The target is bacterial phosphopantetheine adenylyltransferase.

Target sequence: MKRAVYAGSFDPVTNGHLWMIREAVELFDELVVAVGVNPDKHCTFTVEERIEMLNAVTQGFNKLKVDVFSNQFLVNYAQSVDANYIVRGIRTASDYEYERTMRYINTDLHPDITTIFLLPPREYAEVSSTMVKGLVGPRGWETVIRQYVPDPVYRKLMAMYTLAGS

Starting nanobody, numbered sequentially along the chain: QVQLVESGGGSAQPGGSLRLSCAVSGSNLRRIYSGWFRQAPGKQRELVARILLIVGITNYADSVKGRFTISRDNGWNTVYLQSNSLKPEDSAVYYCNVEGFNPSAFERYDYWGQGTQVTVSS

The predicted pose of the binder on its target:
Amino acid sequence: MKRAVYAGSFDPVTNGHLWMIREAVELFDELVVAVGVNPDKHCTFTVEERIEMLNAVTQGFNKLKVDVFSNQFLVNYAQSVDANYIVRGIRTASDYEYERTMRYINTDLHPDITTIFLLPPREYAEVSSTMVKGLVGPRGWETVIRQYVPDPVYRKLMAMYTLAGS
Amino acid sequence: QVQLVESGGGSAQPGGSLRLSCAVSGSNLRRIYSGWFRQAPGKQRELVARILLIVGITNYADSVKGRFTISRDNGWNTVYLQSNSLKPEDSAVYYCNVEGFNPSAFERYDYWGQGTQVTVSS
């Protein structure tokens, strides 16, 4: 039985994250998609909103569960959910530098937990929650962002920016 | 086997207070949400208060905001509902709820207590 954890802030979940989720579901028997909560990080969406959007975009996947964790190393969390694999995405050279350092620390903490790195295809390499949030606002943004986010996220963004005047 | 035990219900005068407790025992579950729901005769069960256990974020029904406070102990094994400024319309059976994830079975779960009666005199 191969169980993996894919962790992130998912603020919000994007088509880049969804690609990672689809790949991980095919590579492993079971996948935990875990929302990491960092109290020192400002987030646009509440933890509950992020969980809701994740549930909506993953409801069609068997053998996938959404969870939340805070204030612990990812490898300790992975152990707590009986996962021997961690899946991470690498999009940039700076991602690689960071993940390489974390790989050494993770091996020291839990040598039995393996980290698998995936490189998203070209169309998702620059898709991030920060990029999506930065695109909202200018005239025509509604058409532009639709290609980067799943429909439940798109609807949430549209609702958020059309509440004026009610 | 998971058990939820509510306590602290009973009778109160209008403007009074009750403190409900929900003790969770007998599990190795990853609890995500815990909360309180209530059901008055002839009505649907409704959310009163809910807490996202790991971060302490709370949600309240509009009818209880400012009067009720949900909290948890340090170990997250007990969840409390401090119910102040009670009104007759708060009379109901109050149910404790725990939602989460069971890693051993790889299953979502949604457990409910047996309920505790709260009665506020008119």

Everything said here about binding is inferred from predicted structures, and nothing has been measured.

## Design 1: I54A

What happens when Ile54, in the binder's CDR2 loop, is cut back to alanine?

Prediction: I54A gives a predicted gain and becomes the parent. Ile54 rests against target Val68 and Phe69, whereas Ala54 keeps only Val68. New contacts appear elsewhere: binder Arg30 lies against target Asp67, binder Leu52 reaches target Val68, and binder Phe106 forms a backbone hydrogen bond to target Lys65. The smaller side chain may let the whole nanobody settle closer.

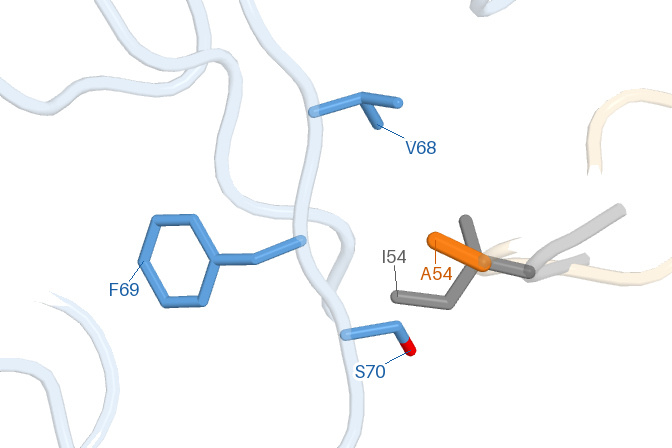
I54A beside target Val68, Phe69 and Ser70, with the old side chain gray, the new one orange and target residues blue. Only one of the repeated predictions is pictured each time, with dashes for its possible hydrogen bonds; the discussion ignores those that don't recur across predictions.

## Design 2: R108G

How does the binder respond to glycine in place of Arg108 in CDR3?

Prediction: The predicted effect of R108G is strongly negative, so the parent stays. Arg108 only grazes target Lys65, yet without it the binder has no reliable placement. So light a contact does not explain the loss; glycine's flexibility may unsettle the loop.

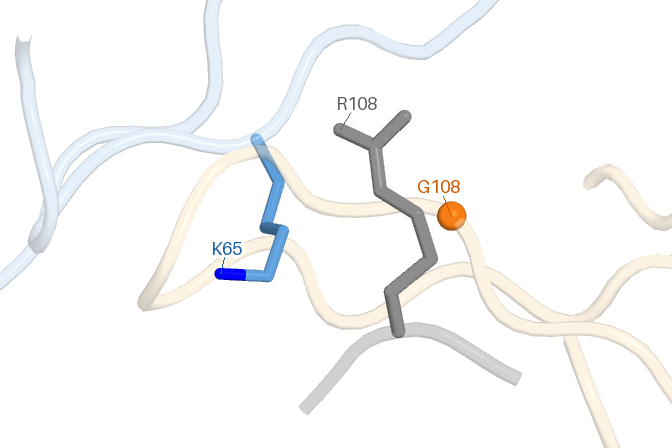
R108G laid onto the parent's pose, near target Lys65.

## Design 3: R30Y

What follows from exchanging the binder's Arg30, in CDR1, for tyrosine?

Prediction: R30Y is predicted to weaken binding greatly and is dropped. Arg30 lies against target Asp67, forms a salt bridge with it, and hydrogen bonds to the backbone of target Val68. The variant cannot be placed with confidence, probably because a neutral, rigid ring cannot reproduce that charge pairing.

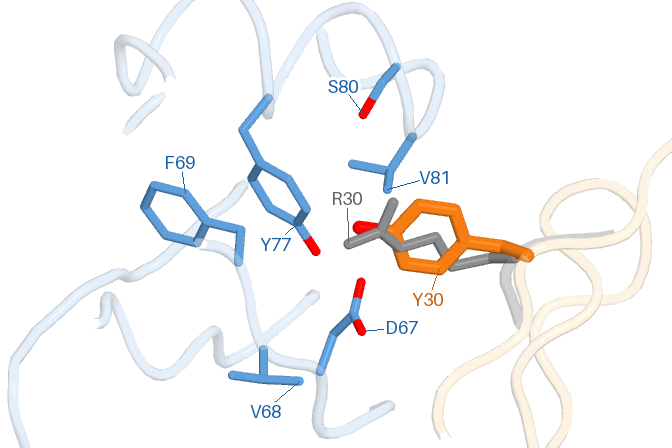
R30Y on the parent's pose, with target Asp67, Val68, Phe69, Tyr77, Ser80 and Val81.

## Design 4: I57S

What does serine do in place of the binder's Ile57 in CDR2?

Prediction: I57S brings a large predicted loss, and isoleucine is retained. Ile57 makes a hydrophobic contact with target Val47, while the serine variant finds no dependable binding position. A short, polar side chain likely leaves that nonpolar surface uncovered.

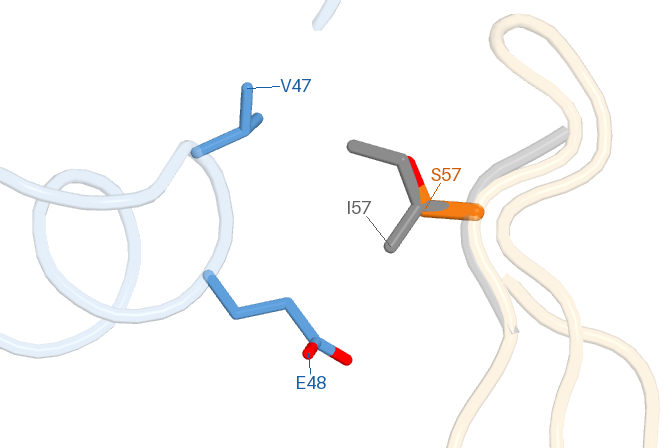
I57S overlaid on the parent's pose, beside target Val47 and Glu48.

## Design 5: F106R

How does the design fare if Phe106, in the binder's CDR3, becomes arginine?

Prediction: F106R is predicted to weaken binding sharply and is not kept. Phe106 nestles among target Arg3, Glu30, Val32, Lys63, Leu64 and Lys65, with a backbone hydrogen bond to Lys65. With arginine, the complex becomes uncertain. The ring seems to suit the nonpolar parts of these residues, and an added positive charge may be repelled by the basic ones, despite Glu30.

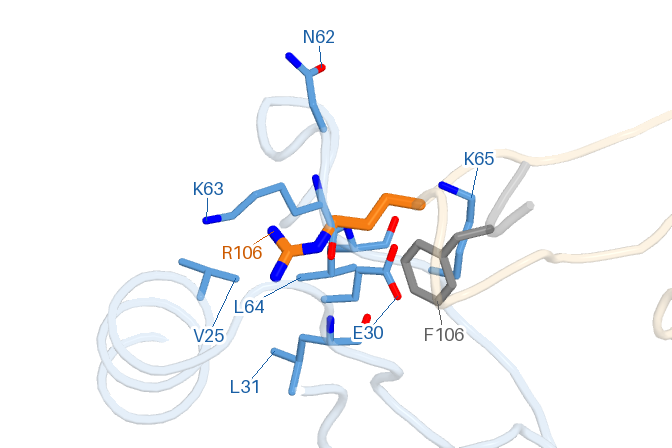
F106R on the parent's pose, among target residues including Glu30, Lys63, Leu64 and Lys65.

## Design 6: Y33R

What is the effect of replacing the binder's Tyr33, in CDR1, with arginine?

Prediction: A large predicted loss follows Y33R, leaving the parent in place. Here Tyr33 only brushes target Glu48 and Ile51. Arginine could in principle pair with the glutamate, but no convincing complex emerges. These faint contacts do not account for the result; the ring may help support the binder's own loops.

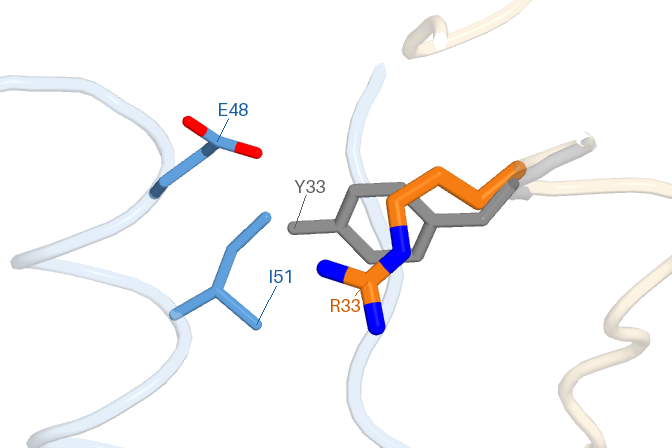
Y33R laid onto the parent's pose, near target Glu48 and Ile51.

## Design 7: F101K

What if lysine takes the place of Phe101 in the binder's CDR3?

Prediction: For F101K the predicted effect is strongly negative, and the change is discarded. Phe101 sits against target Lys65, Asp67 and Val81, whereas the variant has no trustworthy placement. Any attraction to Asp67 is probably outweighed by losing the ring and bringing a positive charge near Lys65.

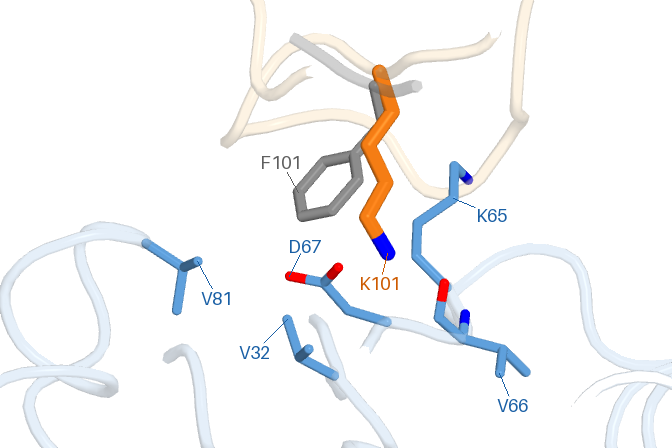
F101K on the parent's pose, with target Val32, Lys65, Val66, Asp67 and Val81.

## Design 8: F101W

What if the same binder residue, Phe101, becomes tryptophan?

Prediction: F101W is predicted to strengthen binding, making I54A/F101W the parent. Trp101 keeps phenylalanine's contacts with target Lys65, Asp67 and Val81, reaches target Val32, and adds a hydrogen bond to Asp67. The indole appears to suit this mixed patch, offering a broader nonpolar face to the valines and an NH donor to the carboxylate.

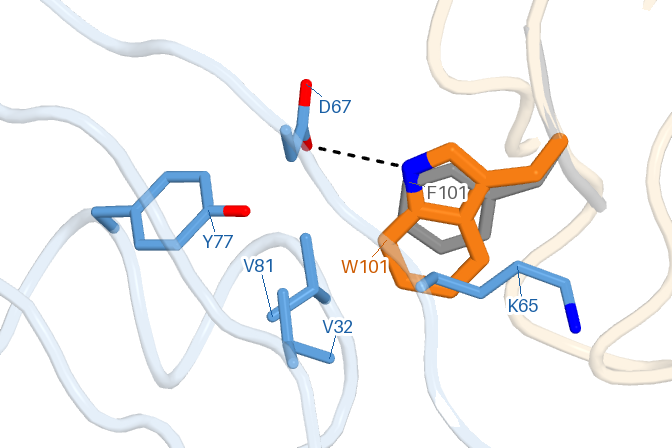
F101W with target Val32, Lys65, Asp67, Tyr77 and Val81.

## Design 9: N59Y

How does tyrosine compare with Asn59 in the binder's CDR2?

Prediction: The predicted effect of N59Y is about neutral, and the parent stays. Asn59 hydrogen bonds to target Glu48, while Tyr59 makes no lasting target contact. Binder Leu52 also loses touch with target Val68. Neither interaction seems essential in this setting.

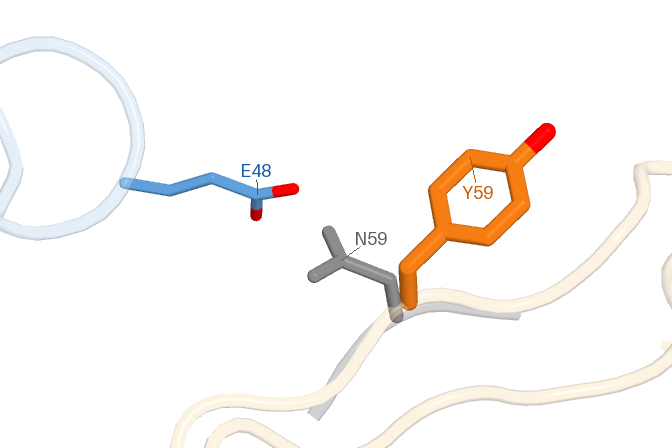
N59Y beside target Glu48.

## Design 10: V55W

What comes of enlarging the binder's Val55, in CDR2, to tryptophan?

Prediction: V55W produces a large predicted loss and is set aside. Val55 meets target Val37 in a compact hydrophobic contact, and with tryptophan the binder's position is unresolved. There is probably too little room for an indole here.

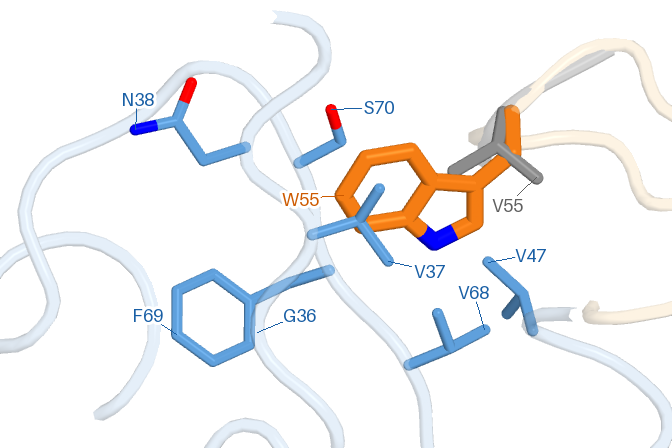
V55W on the parent's pose, among target residues including Val37, Val47, Val68 and Phe69.

## Design 11: Y33H

How does histidine perform in place of the binder's Tyr33 in CDR1?

Prediction: Y33H is predicted to weaken binding, so tyrosine stays. In the current parent, Tyr33 both leans on and hydrogen bonds to target Glu48, and His33 does the same. Binder Ala54 gains a backbone hydrogen bond to target Ser70, while binder Asn59 loses its bond to Glu48. This trade does not clearly explain the loss, though the smaller ring may fill the site less well.

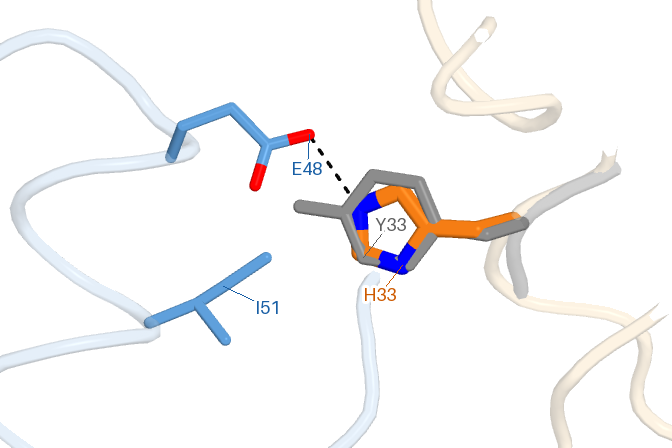
Y33H beside target Glu48 and Ile51.

## Design 12: Y33N

What does asparagine do at the same binder position?

Prediction: Y33N has a strongly negative predicted effect and is not carried forward. Tyr33's packing and hydrogen bond with target Glu48 disappear, and Asn33 holds no consistent contact of its own. Binder Leu52 also slips off target Val68. Since histidine costs less than asparagine or arginine, an aromatic ring seems to matter here.

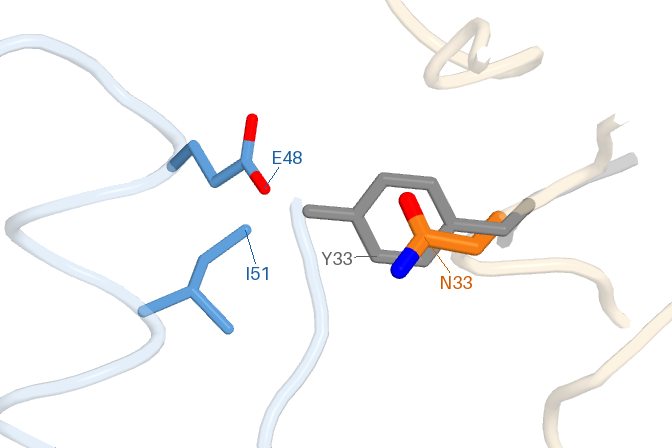
Y33N with target Glu48 and Ile51.

## Design 13: N28F

What happens if Asn28, in the binder's CDR1, becomes phenylalanine?

Prediction: The result of N28F is a large predicted loss, and the parent is unchanged. Asn28 has only a glancing contact with target Asp82, but the variant cannot be positioned reliably. The contact alone leaves this unexplained. A bulky hydrophobic ring may sit poorly beside the carboxylate or distort the loop.

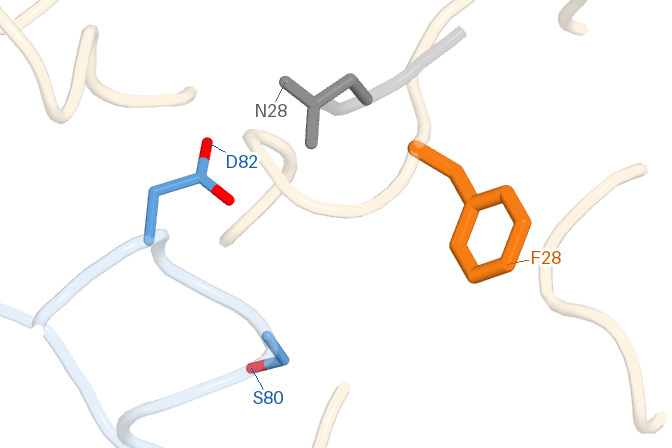
N28F overlaid on the parent's pose, near target Ser80 and Asp82.

## Design 14: R30M

How does methionine compare with Arg30 in the binder's CDR1?

Prediction: R30M is predicted to weaken binding severely, so arginine remains. In this parent, Arg30 forms a salt bridge with target Asp67, hydrogen bonds to the target's Val68 backbone, and touches target Tyr77 and Val81. Methionine is long and flexible but uncharged, and it yields no credible complex. Together with R30Y, this suggests that the position depends on arginine's charged, hydrogen-bonding tip.

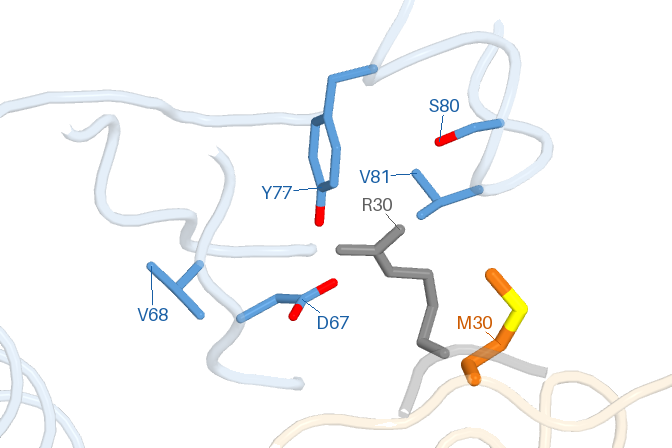
R30M on the parent's pose, with target Asp67, Val68, Tyr77, Ser80 and Val81.

## Design 15: P103R

What follows from swapping the binder's Pro103, in CDR3, for arginine?

Prediction: The predicted effect of P103R is positive, and I54A/F101W/P103R becomes the parent. Like proline, Arg103 makes a backbone hydrogen bond to target Arg3 and rests against target Val81. It also forms a salt bridge with target Asp82. The gain plausibly comes from adding a charge pair while preserving the existing contacts.

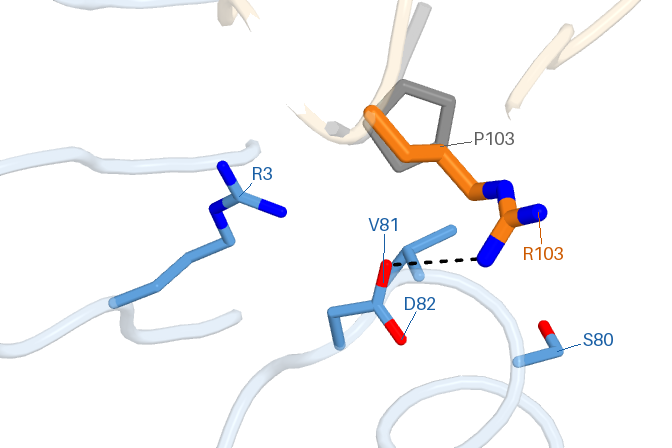
P103R with target Arg3, Ser80, Val81 and Asp82.

## Design 16: N59D

What is the effect of turning the binder's Asn59, in CDR2, into aspartate?

Prediction: N59D gives a predicted loss and is dropped. In this parent Asn59 only skims target Glu48, and Asp59 has no persistent target contact. Binder Arg103 gains a hydrogen bond to the backbone of target Ser80, which does not make up the difference. Because uncharged tyrosine gives up the Glu48 contact at little cost, repulsion between carboxylates is a likely cause.

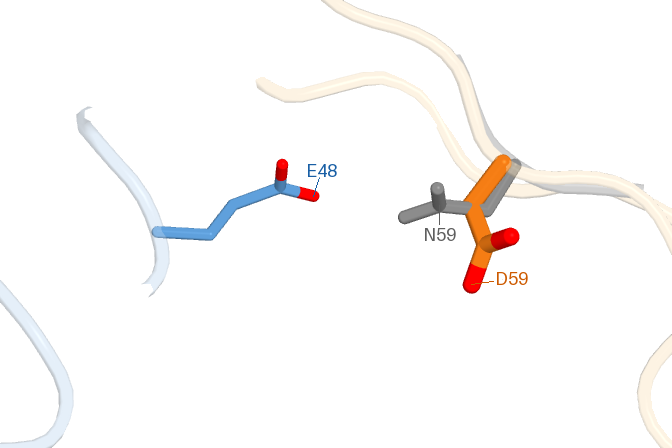
N59D beside target Glu48.

## Design 17: W101N

How does the design fare with asparagine in place of the binder's Trp101 in CDR3?

Prediction: W101N is predicted to weaken binding greatly, and tryptophan is kept. Trp101 covers target Val32, Lys65, Asp67 and Val81 and hydrogen bonds to Asp67. Asparagine can also donate a hydrogen bond, yet the variant has no well-defined placement. As with lysine, the missing aromatic surface probably matters most.

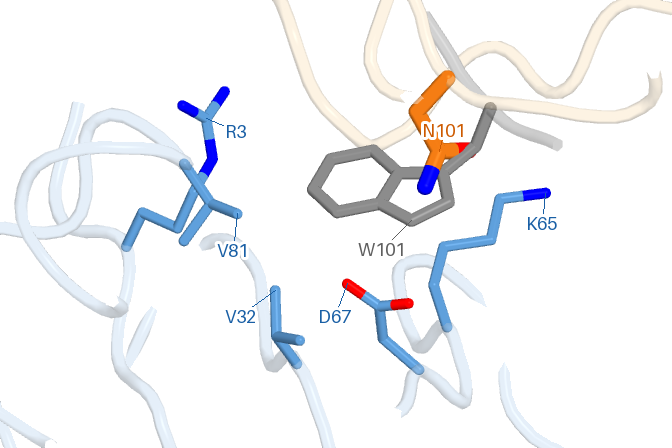
W101N on the parent's pose, with target Arg3, Val32, Lys65, Asp67 and Val81.

## The resulting design

The best design is I54A/F101W/P103R, a large predicted gain over the starting nanobody, with a confidently modelled interface.

Final sequence: QVQLVESGGGSAQPGGSLRLSCAVSGSNLRRIYSGWFRQAPGKQRELVARILLAVGITNYADSVKGRFTISRDNGWNTVYLQSNSLKPEDSAVYYCNVEGWNRSAFERYDYWGQGTQVTVSS

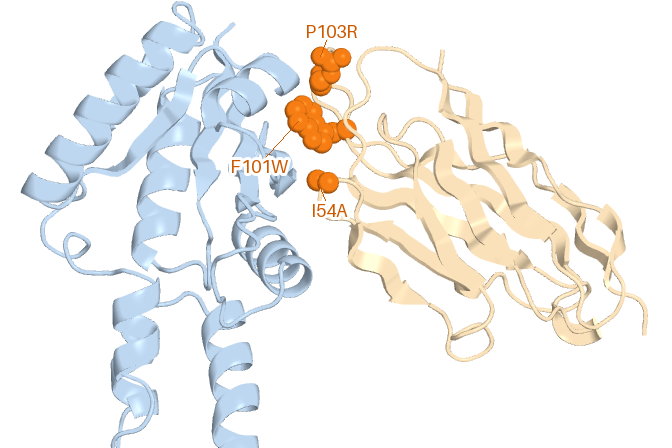
The whole final complex, with the target pale blue, the binder pale orange and side chains that differ from the start as orange spheres.

## What the predictions favor

In the binder's CDR3, the predictions favor aromatic side chains over the target surface around Val32 and Lys65: phenylalanine at 106, and tryptophan at 101, where it also hydrogen bonds to target Asp67. They favor arginine at binder positions 30 and 103, pairing with target Asp67 and Asp82 respectively. Binder Arg50 similarly pairs with target Glu48, although no design tests it.

In CDR2, the preference is for nonpolar side chains of modest size: binder Ala54 against target Val68, Val55 against target Val37, and Ile57 against target Val47, alongside the untested binder Leu52. Elsewhere in the binder, tyrosine is the best residue tried at 33, and Asn28 and Arg108 appear worth keeping despite their light contacts.

The predictions argue against charged or small polar replacements for the binder's aromatic residues at 33, 101 and 106, and against a neutral residue at 30. They also disfavor bulky rings at 28 or 55, serine at 57, glycine at 108, and a negative charge at 59 near target Glu48.